How does an antibody grip a surface where greasy side chains lie right beside charged ones? This site on an HTH marR-type domain-containing protein combines helices bearing nonpolar and charged groups, an acidic loop and arginine-bearing strands. Any polar group that a binder buries here gives up water and needs a new partner.

The target sequence is: MSHPRKNLDTLIHSPVRFSLMAALQNLEDVDFRFLAELLEVSDSTLSQSLTALSDAGLITIRKEPAGRRVRTWVGLTTEGKDAFARHLATLRAILDAGQETTPSAEPPERTTP

The starting antibody Fv is: VH: QVQLQESGPGLVKPSETLSLTCTVSGFSLSWPLWHWVRQAPGKGLEWLGVILLNGRPVYNTPFTSRLTISVDTSKNQFSLKLSSVTAADTAVYYCARNKNYYLDHWGQGTLVTVSS VL: EIVLTQSPDFQSVTPKEKVTITCRASQSVDDDVHWYQQKPDQSPKLLIKHTSTLESGIPSRFSGSGSGTDFTLTINSLEAEDAATYYCQQSDLFRITFGQGTKLEIK

Predicted complex (target, then binder):
């Protein structure tokens, strides 16, 4: 079996994009400004990260008027949620591969056909 | 449905530490921003502070020296400690979730009385 | 620190009247004022977010407007159940400020 790191999603596995996906994980809609402040990144860095994720189909971006400004809303697509879950599972597999020092007791074998 | 519930002693002696816990249910504590707000009897709402899940707090300026807010993701809880309390700290204490700069879910509130 | 000042502090109102509550910020807060209703012995309940967007489940008789420093909550045809204290709120980054509150009573 190949080392599990080979299954990392290189689009998601960056400090800003990973943090962005993690913040969006449980959200329906999040305001662009709220995200920039939460992640402590510039608007340009956030915009570039959102574009990369949107081009890959992992997030939605919607714009609405808000007085004199345009408010930008961001959310995960179904594929984005799935991709992030796979990425987290890969990170767990890497950790388990690097830290196993003794065998765990195996679960009882099921006797069904 | 997200539900928040404050808990802790309802009576605290002057000069001691007030300690409250907010338990979150019906929702994973993956959301990053949680607030404490209080309301003295017959008075308005007073913001105390906020905690991010990475453990970074922001406190309202008058409370900076006395206030500690912390999070325990394993128990889906976040907590408030206010040291050196006086009668002026008697209030109903609320925990609340921040979404996009507004507080969309509030706990039921718990009255803490500071009295000898 | 941004200060929110509500007006009036108190108003006695007749059912079916139109009620207007104002909130003035000491500095511009763009369109980011939110409104809460608090009935006696209850937690605050979000009514309006981002100046004018009704929270789900809030009756359409409530509306909000404003920008910059001057914001308004309007109840178009007051119902008896609307007797409560109302608060405006803003955020500066993650720091929250509330108005002092406006108490509505039914005559």
């Amino acid at each position: 079996m190949s080392h599990p790191r080979k299954n990392l999603d290189t689009l998601i596995h960056s400090p800003v994009r990973f943090s962005l996906m993690a913040a969006l994980q449980n959200l329906e809609d999040v305001d662009f400004r709220f995200l920039a402040e939460l992640l402590e990144v510039s608007d340009s860095t956030l915009s570039q990260s959102l574009t990369a994720l949107s081009d890959a189909g992992l997030i939605t971006i919607r714009k609405e008027p808000a007085g004199r400004r345009v408010r930008t809303w961001v959310g995960l697509t179904t594929e984005g949620k799935d991709a992030f879950a796979r990425h987290l599972a890969t990170l767990r597999a890497i950790l388990d591969a690097g830290q196993e020092t003794t065998p765990s007791a195996e679960p009882p074998e099921r006797t069904t056909p | 449905q997200v539900q928040l519930q404050e808990s802790g002693p309802g009576l605290v002696k002057p000069s001691e530490t007030l300690s409250l816990t907010c338990t979150v249910s019906g929702f994973s504590l993956s959301w990053p921003l949680w607030h404490w707000v209080r309301q003295a009897p017959g008075k308005g709402l007073e913001w105390l502070g906020v905690i991010l899940l990475n453990g970074r707090p922001v406190y309202n300026t008058p409370f900076t020296s006395r206030l500690t807010i912390s999070v325990d993701t394993s128990k889906n809880q976040f907590s408030l400690k206010l040291s050196s309390v006086t009668a002026a700290d008697t209030a109903v204490y609320y925990c609340a979730r921040n979404k996009n700069y507004y507080l969309d879910h509030w706990g039921q509130g718990t009255l803490v009385t500071v009295s000898s | 620190e941004i200060v929110l000042t509500q007006s009036p502090d108190f108003q006695s109102v007749t059912p079916k009247e139109k009620v207007t509550i104002t909130c003035r910020a000491s500095q511009s807060v763009d369109d980011d004022v939110h409104w809460y209703q608090q009935k006696p012995d209850q937690s605050p309940k979000l009514l309006i977010k981002h100046t004018s967007t009704l929270e789900s489940g809030i009756p359409s008789r409530f509306s909000g407007s404003g920008s910059g420093t001057d914001f308004t909550l309007t109840i178009n045809s007051l119902e008896a159940e609307d007797a409560a204290t109302y608060y405006c709120q803003q955020s500066d980054l993650f720091r929250i400020t509330f108005g002092q509150g406006t108490k509505l009573e039914i005559k």

All structures and binding outcomes here come from computational prediction, not from measurement. Binder residues are marked heavy or light, and unmarked residues belong to the target. Numbering runs sequentially along each chain. Each step makes one swap in the working design, the best variant so far.

Problem 1. Heavy Tyr101, in CDR-H3, hydrogen-bonds to Glu37 and the backbone of Arg33 and Phe34, and rests against Phe34 and Glu37. What does heavy Tyr101Gly do?

Solution. The variant scores about level with the start, and tyrosine stays. Glycine only grazes Phe34. Light Asp31 gains a salt bridge to Arg71 and light Asp32 to Arg69, while light His50 leaves Arg71. The new charge pairs may offset the missing ring.

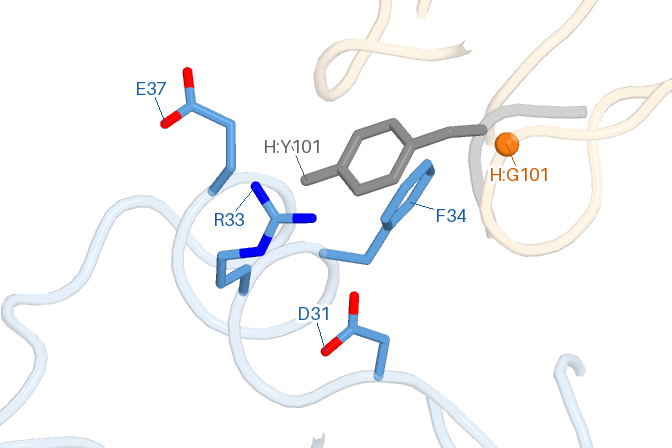
Heavy Tyr101Gly, with the old side chain gray, the new residue orange, and target Asp31, Arg33, Phe34 and Glu37 blue. The close-ups each come from a single predicted structure, whose polar contacts are dashed; the text goes by what most predictions agree on, which may be fewer bonds.

Problem 2. Heavy Asn98, in CDR-H3, lightly brushes Phe34. How does heavy Asn98Pro fare?

Solution. There is no clear predicted change, so the swap is dropped. Proline makes no lasting target contact, and the pose shifts. Hydrogen bonds form from CDR-H2 to Glu40 and the Glu37 backbone, while those from CDR-H3 to the Asp31 and Phe34 backbone disappear, perhaps an even trade.

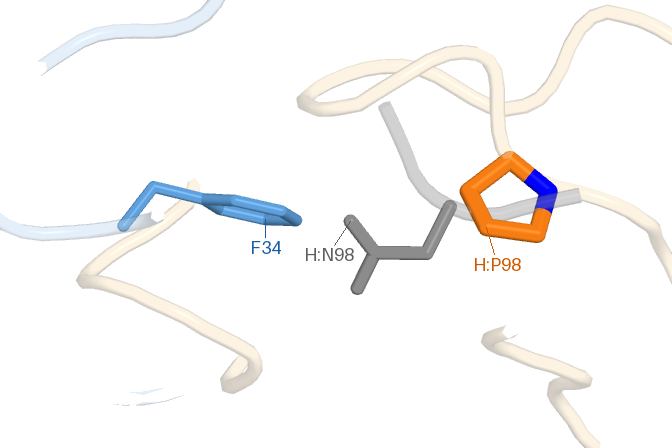
Heavy Asn98Pro beside target Phe34.

Problem 3. Heavy Lys99, also in CDR-H3, scarcely reaches Asp29. What follows from heavy Lys99Leu?

Solution. It brings a predicted gain and enters the working design. Leucine settles against Leu27, heavy Phe27 now meets Leu27 too, and heavy Trp31 reaches Leu39. Although the target loop is acidic, this position seems better used covering its nonpolar part than carrying a loosely paired charge.

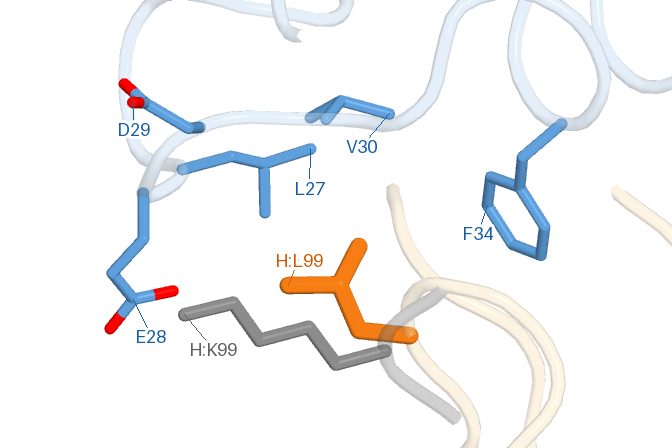
Heavy Lys99Leu with target Leu27, Asp29 and Phe34.

Problem 4. Heavy Leu29, in CDR-H1, has no consistent contact with the target. Does heavy Leu29Ile matter?

Solution. It scores above the working design and is carried forward. Isoleucine also lacks a steady partner on the target, so contacts do not explain the gain. Branching closer to the backbone might influence the loop's shape.

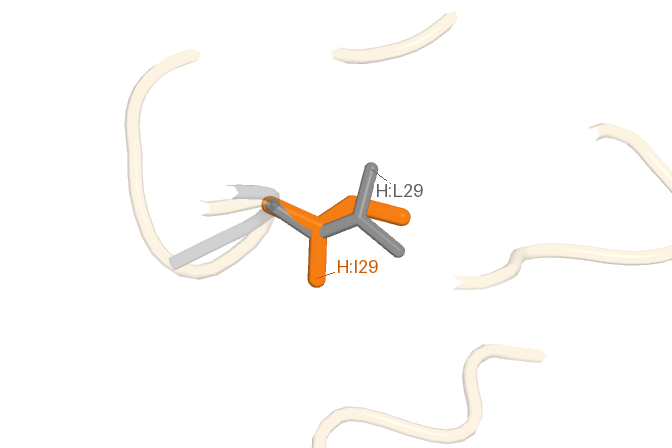
Heavy Leu29Ile, with no target residue near enough to draw.

Problem 5. Heavy Asn100, in CDR-H3, hydrogen-bonds to the backbone of Asp29 and Asp31 and lies against Val30 and Trp73. What is the effect of heavy Asn100Phe?

Solution. The predicted loss is large, and asparagine stays. The variant cannot be placed on the target with confidence, so its contacts are unknown. Phenylalanine has no amide, and losing the bonds to the target backbone is the likely cost.

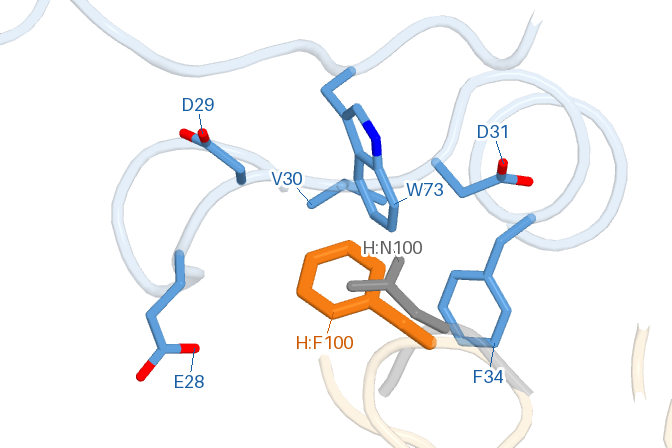
Heavy Asn100Phe laid onto the earlier design's pose, near target Asp29, Val30, Asp31 and Trp73.

Problem 6. Heavy Leu99 now sits against Leu27 and Phe34. How does its isomer compare, in heavy Leu99Ile?

Solution. The two score about the same, and leucine is retained. Isoleucine keeps Leu27 but not Phe34, while nearby contacts rearrange. Covering Leu27 with an aliphatic group appears to matter more than exactly where that group branches.

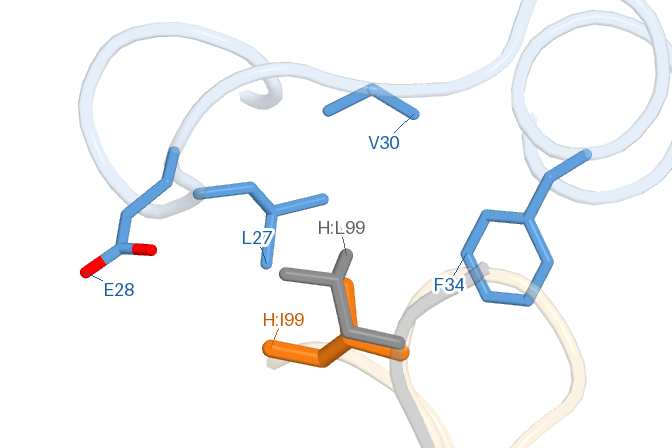
Heavy Leu99Ile with target Leu27, Val30 and Phe34.

Problem 7. Heavy Tyr101 now leans on Arg33 and Phe34, still hydrogen-bonding to their backbone and to Glu37. What happens with heavy Tyr101Leu?

Solution. The swap is predicted to destabilize the complex greatly and is discarded. Leucine still touches Arg33 and Phe34, but the hydrogen bonds are gone. Those bonds seem important in this design, even though the start tolerates their removal in step 1.

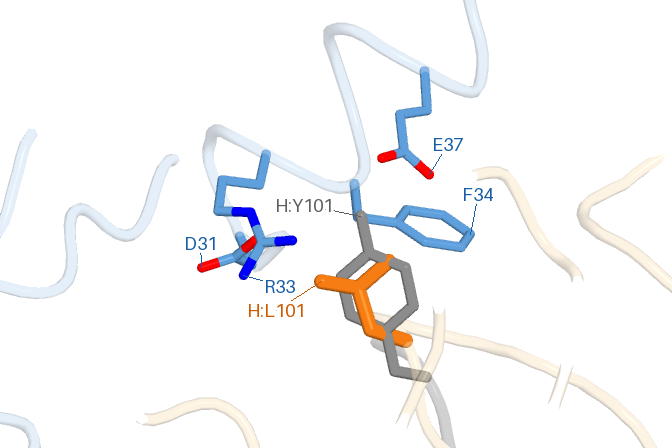
Heavy Tyr101Leu with target Arg33, Phe34 and Glu37.

Problem 8. Heavy Asn100 bonds to the Asp29 and Asp31 backbone, alongside Val30 and Trp73. What does the similarly sized side chain of heavy Asn100Leu do?

Solution. It scores far below the working design and is rejected. Again no reliable pose emerges. Since leucine and phenylalanine both fare badly, the missing polar amide is a better explanation than bulk alone.

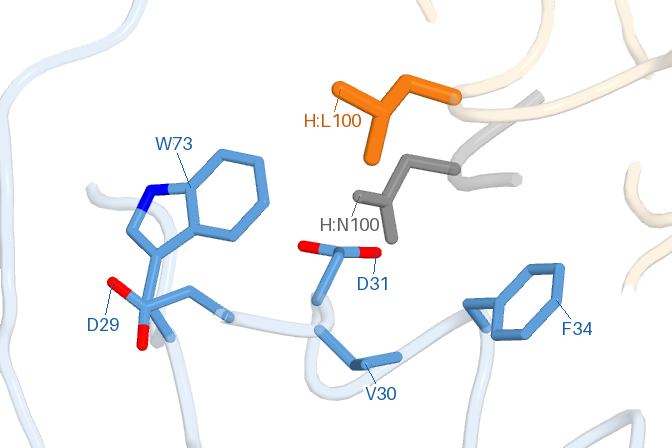
Heavy Asn100Leu with target Asp29, Val30, Asp31 and Trp73.

Problem 9. Heavy Pro32, in CDR-H1, rests on Phe34. How does the complex respond to heavy Pro32Tyr?

Solution. The result is a predicted loss, so proline remains. Tyrosine lies against Leu27 instead. The light chain gains contacts, but heavy Phe27 loses Leu27, heavy Trp31 loses Leu38, and heavy Tyr101 loses its bond to the Arg33 backbone. The large ring may crowd its neighbors.

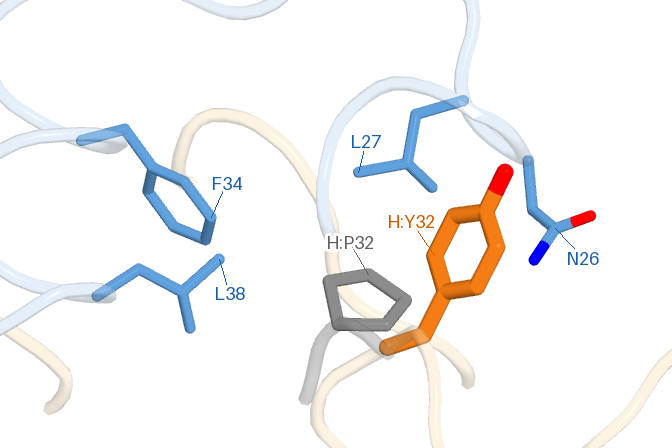
Heavy Pro32Tyr with target Leu27, Phe34 and Leu38.

Problem 10. Heavy Tyr101 holds Arg33, Phe34 and Glu37 as in step 7. What does heavy Tyr101Gly do with heavy Leu99 and heavy Ile29 in place?

Solution. This time the predicted loss is large, and tyrosine is kept. Glycine hardly meets Phe34, and light Phe94 loses that residue. No new salt bridges appear as they do in step 1. The same swap can evidently cost more in another background, possibly because nothing compensates for it.

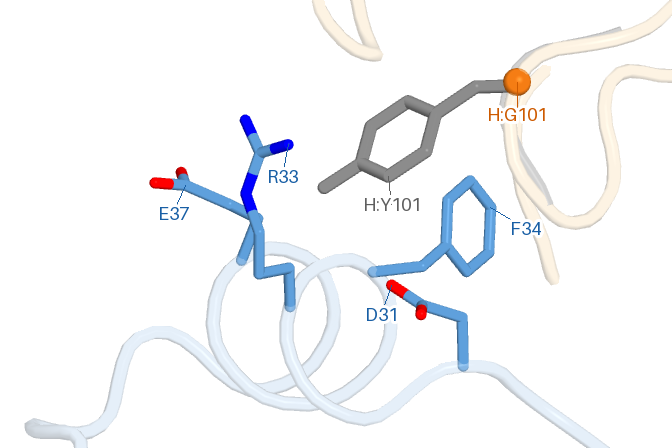
Heavy Tyr101Gly with target Arg33, Phe34 and Glu37.

Problem 11. Heavy Trp31, in CDR-H1, spreads across Ala22, Ala23, Leu27, Leu38 and Leu39. Where does heavy Trp31Leu rank?

Solution. It scores about even with the working design, which stays as it is. Leucine retains only Ala23, and the contacts do not explain why this costs so little. A broad footprint need not make a residue indispensable.

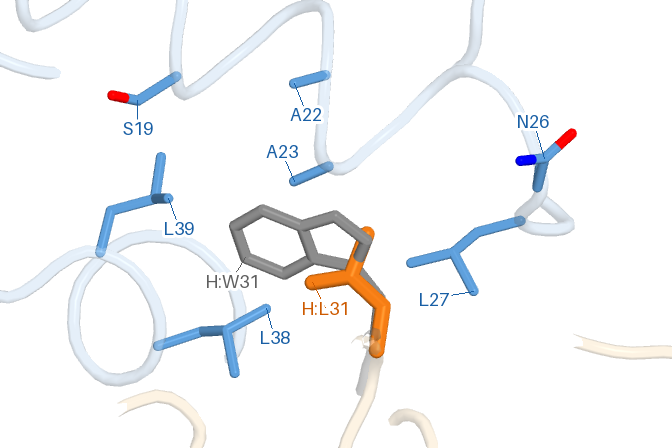
Heavy Trp31Leu with target Ala22, Ala23, Leu27, Leu38 and Leu39.

Problem 12. Heavy Arg97, at the base of CDR-H3, makes no sustained target contact. What comes of heavy Arg97Lys?

Solution. Predicted stability is essentially unchanged, and arginine stays. Lysine likewise remains off the target. Heavy Trp31 trades Leu38 for Asn26, and light Asp30 settles against Arg69. Keeping the positive charge probably makes this a mild change.

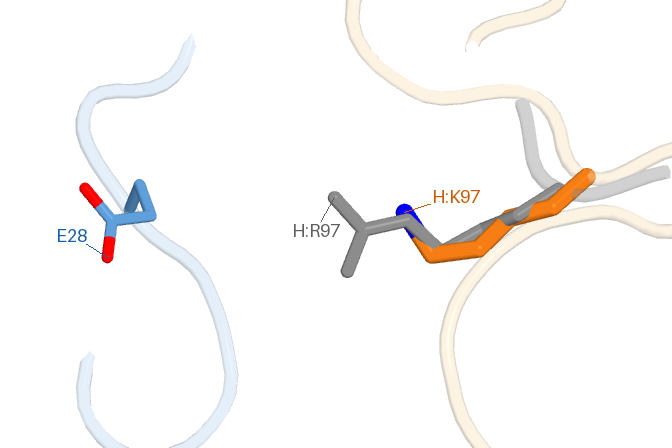
Heavy Arg97Lys near target Glu28.

Problem 13. Heavy Pro32 still contacts Phe34. What does an aliphatic replacement, heavy Pro32Leu, bring?

Solution. It brings neither a clear predicted gain nor a loss and is set aside. Leucine touches both Leu27 and Phe34. New hydrogen bonds to Glu40 and the Gly67 backbone accompany lost packing by heavy Trp31 and heavy Asn100. Leucine may fit where a rigid aromatic ring is awkward.

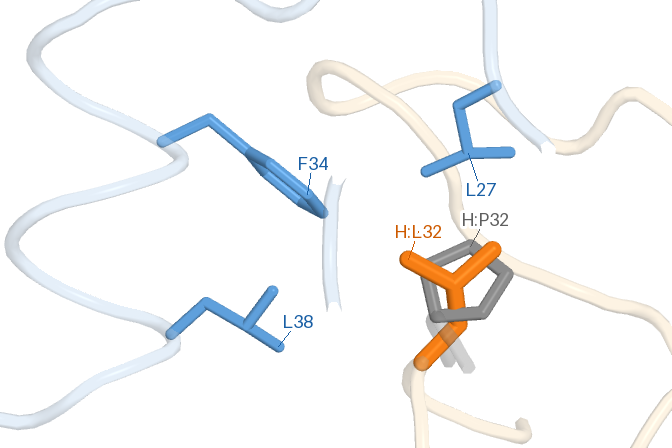
Heavy Pro32Leu with target Leu27, Phe34 and Leu38.

Problem 14. Light Asp31, in CDR-L1, skims Ala66, Gly67 and Arg71. How does light Asp31Ile compare?

Solution. It scores much the same and is not adopted. Isoleucine rests on Ala66, and heavy Trp31 picks up Asn26. This loosely engaged position seems to accept either a charged or a nonpolar side chain.

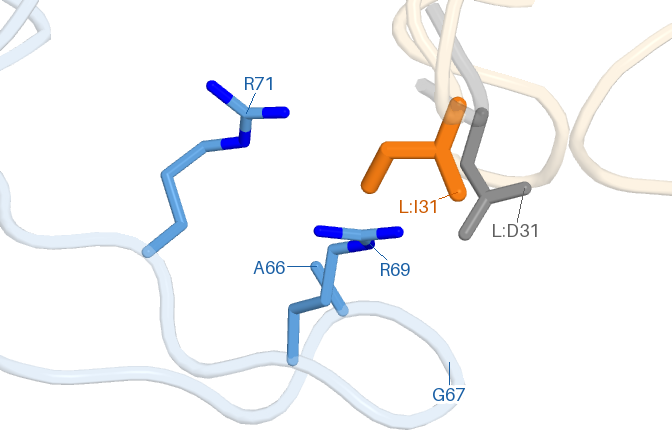
Light Asp31Ile with target Ala66, Gly67 and Arg71.

Problem 15. Light Leu93, in CDR-L3, presses against Glu37. What happens when light Leu93Gly removes its side chain?

Solution. The swap is predicted to stabilize the complex and joins the working design. Glycine makes only glancing contact with Glu37, but neighboring light Phe94 now reaches Leu38, and heavy Trp31 meets Asn26. Leucine may be a poor companion for a carboxylate, or glycine's flexibility may let the adjacent ring seat better.

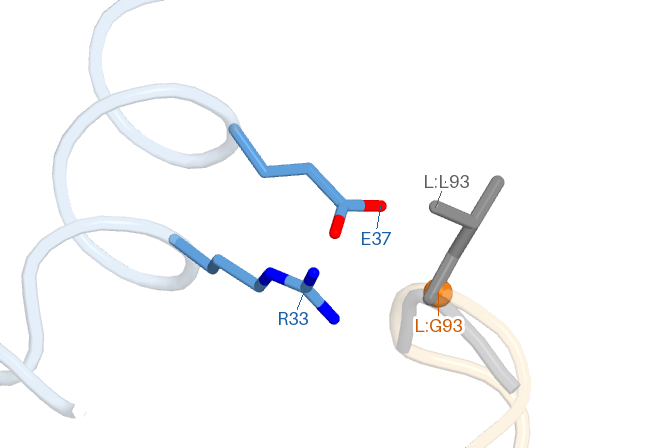
Light Leu93Gly with target Arg33 and Glu37.

Problem 16. Light Asp30, in CDR-L1, forms salt bridges with Arg33 and Arg69 and lies along the latter. What does light Asp30Thr do?

Solution. The prediction barely moves, and aspartate stays. Threonine gives up the salt bridges and just brushes Arg33. Such charge pairs may earn little more than they cost in lost hydration.

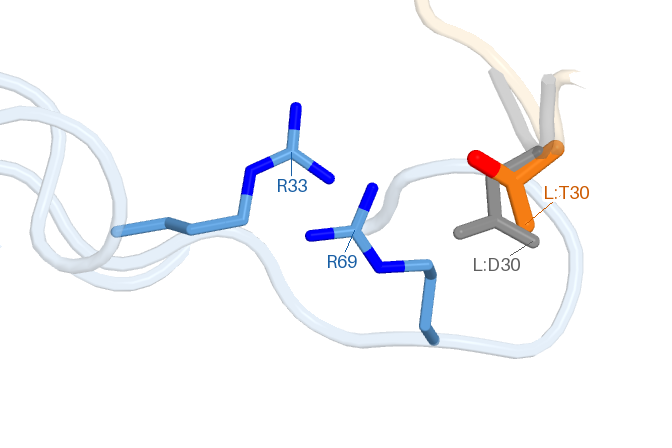
Light Asp30Thr with target Arg33 and Arg69.

Problem 17. Heavy Tyr101 keeps its contacts with Arg33, Phe34 and Glu37. With light Gly93 present, how does heavy Tyr101Gly fare?

Solution. It scores far below the working design and is dropped. Glycine only skims Phe34, light Phe94 loses Phe34 and Leu38, and heavy Trp31 also loses Leu38. In this background, tyrosine appears to support the surrounding packing as well as supplying hydrogen bonds.

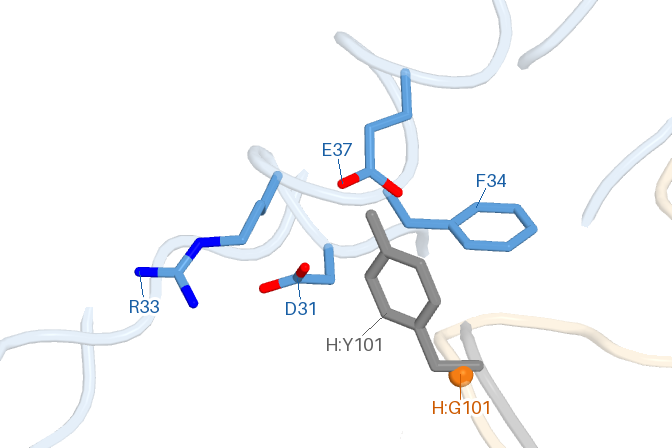
Heavy Tyr101Gly beside target Asp31, Arg33, Phe34 and Glu37.

Problem 18. Heavy Pro32 now touches both Leu27 and Phe34. What is the result of heavy Pro32Phe?

Solution. It is predicted to destabilize the complex, so proline stays. Phenylalanine keeps the same partners and heavy Asn54 gains a bond to Glu40, but heavy Trp31 loses Asn26 and Leu38, and heavy Leu99 loses Phe34. With tyrosine also unfavorable and leucine tolerated, aromatic bulk is the likely trouble.

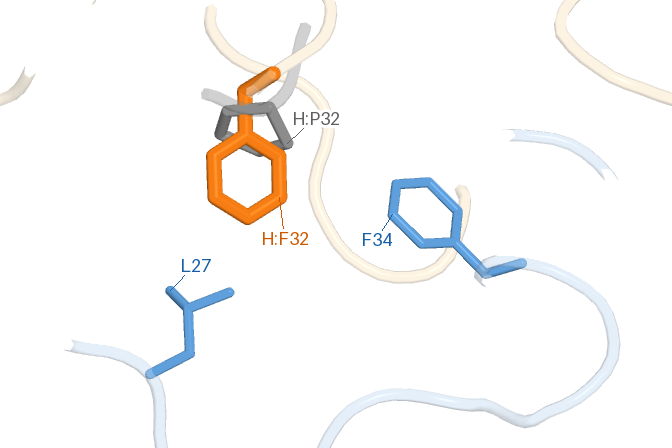
Heavy Pro32Phe with target Leu27 and Phe34.

The best design overall combines heavy Lys99Leu, heavy Leu29Ile and light Leu93Gly. It scores far above the start, and its interface is predicted with confidence.

Its sequence is: VH: QVQLQESGPGLVKPSETLSLTCTVSGFSISWPLWHWVRQAPGKGLEWLGVILLNGRPVYNTPFTSRLTISVDTSKNQFSLKLSSVTAADTAVYYCARNLNYYLDHWGQGTLVTVSS VL: EIVLTQSPDFQSVTPKEKVTITCRASQSVDDDVHWYQQKPDQSPKLLIKHTSTLESGIPSRFSGSGSGTDFTLTINSLEAEDAATYYCQQSDGFRITFGQGTKLEIK

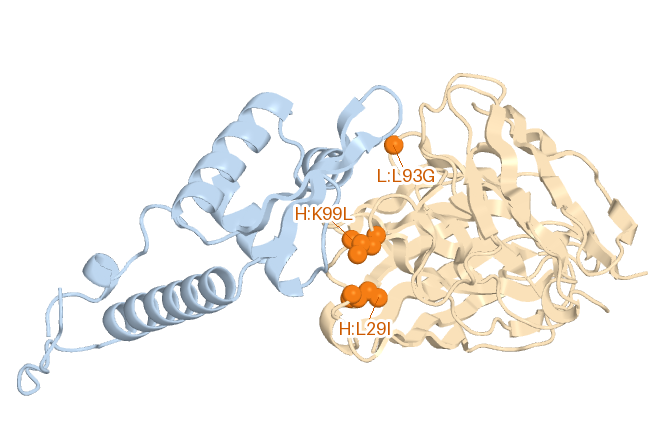
The whole final complex, with the target pale blue, the binder pale orange and the side chains that differ from the start as orange spheres.

For this target, the predictions favor precise hydrogen bonding from CDR-H3 surrounded by nonpolar packing. Heavy Asn100 offers an amide to the backbone of Asp29 and Asp31, while heavy Tyr101 offers a ring and hydrogen bonds to Arg33, Phe34 and Glu37. Around them, the predictions prefer an aliphatic side chain at heavy 99 against Leu27, proline or leucine at heavy 32, isoleucine at heavy 29, and glycine at light 93 beside light Phe94, which covers Phe34 and Leu38.

Acidic CDR-L1 residues face the target's arginines, though light Asp30 and light Asp31 can each be replaced with little predicted effect, as can heavy Trp31 by leucine. The changes to avoid, by these predictions, are nonpolar replacements at heavy 100, aromatic rings at heavy 32, and removal of heavy Tyr101 once the surrounding interface has improved.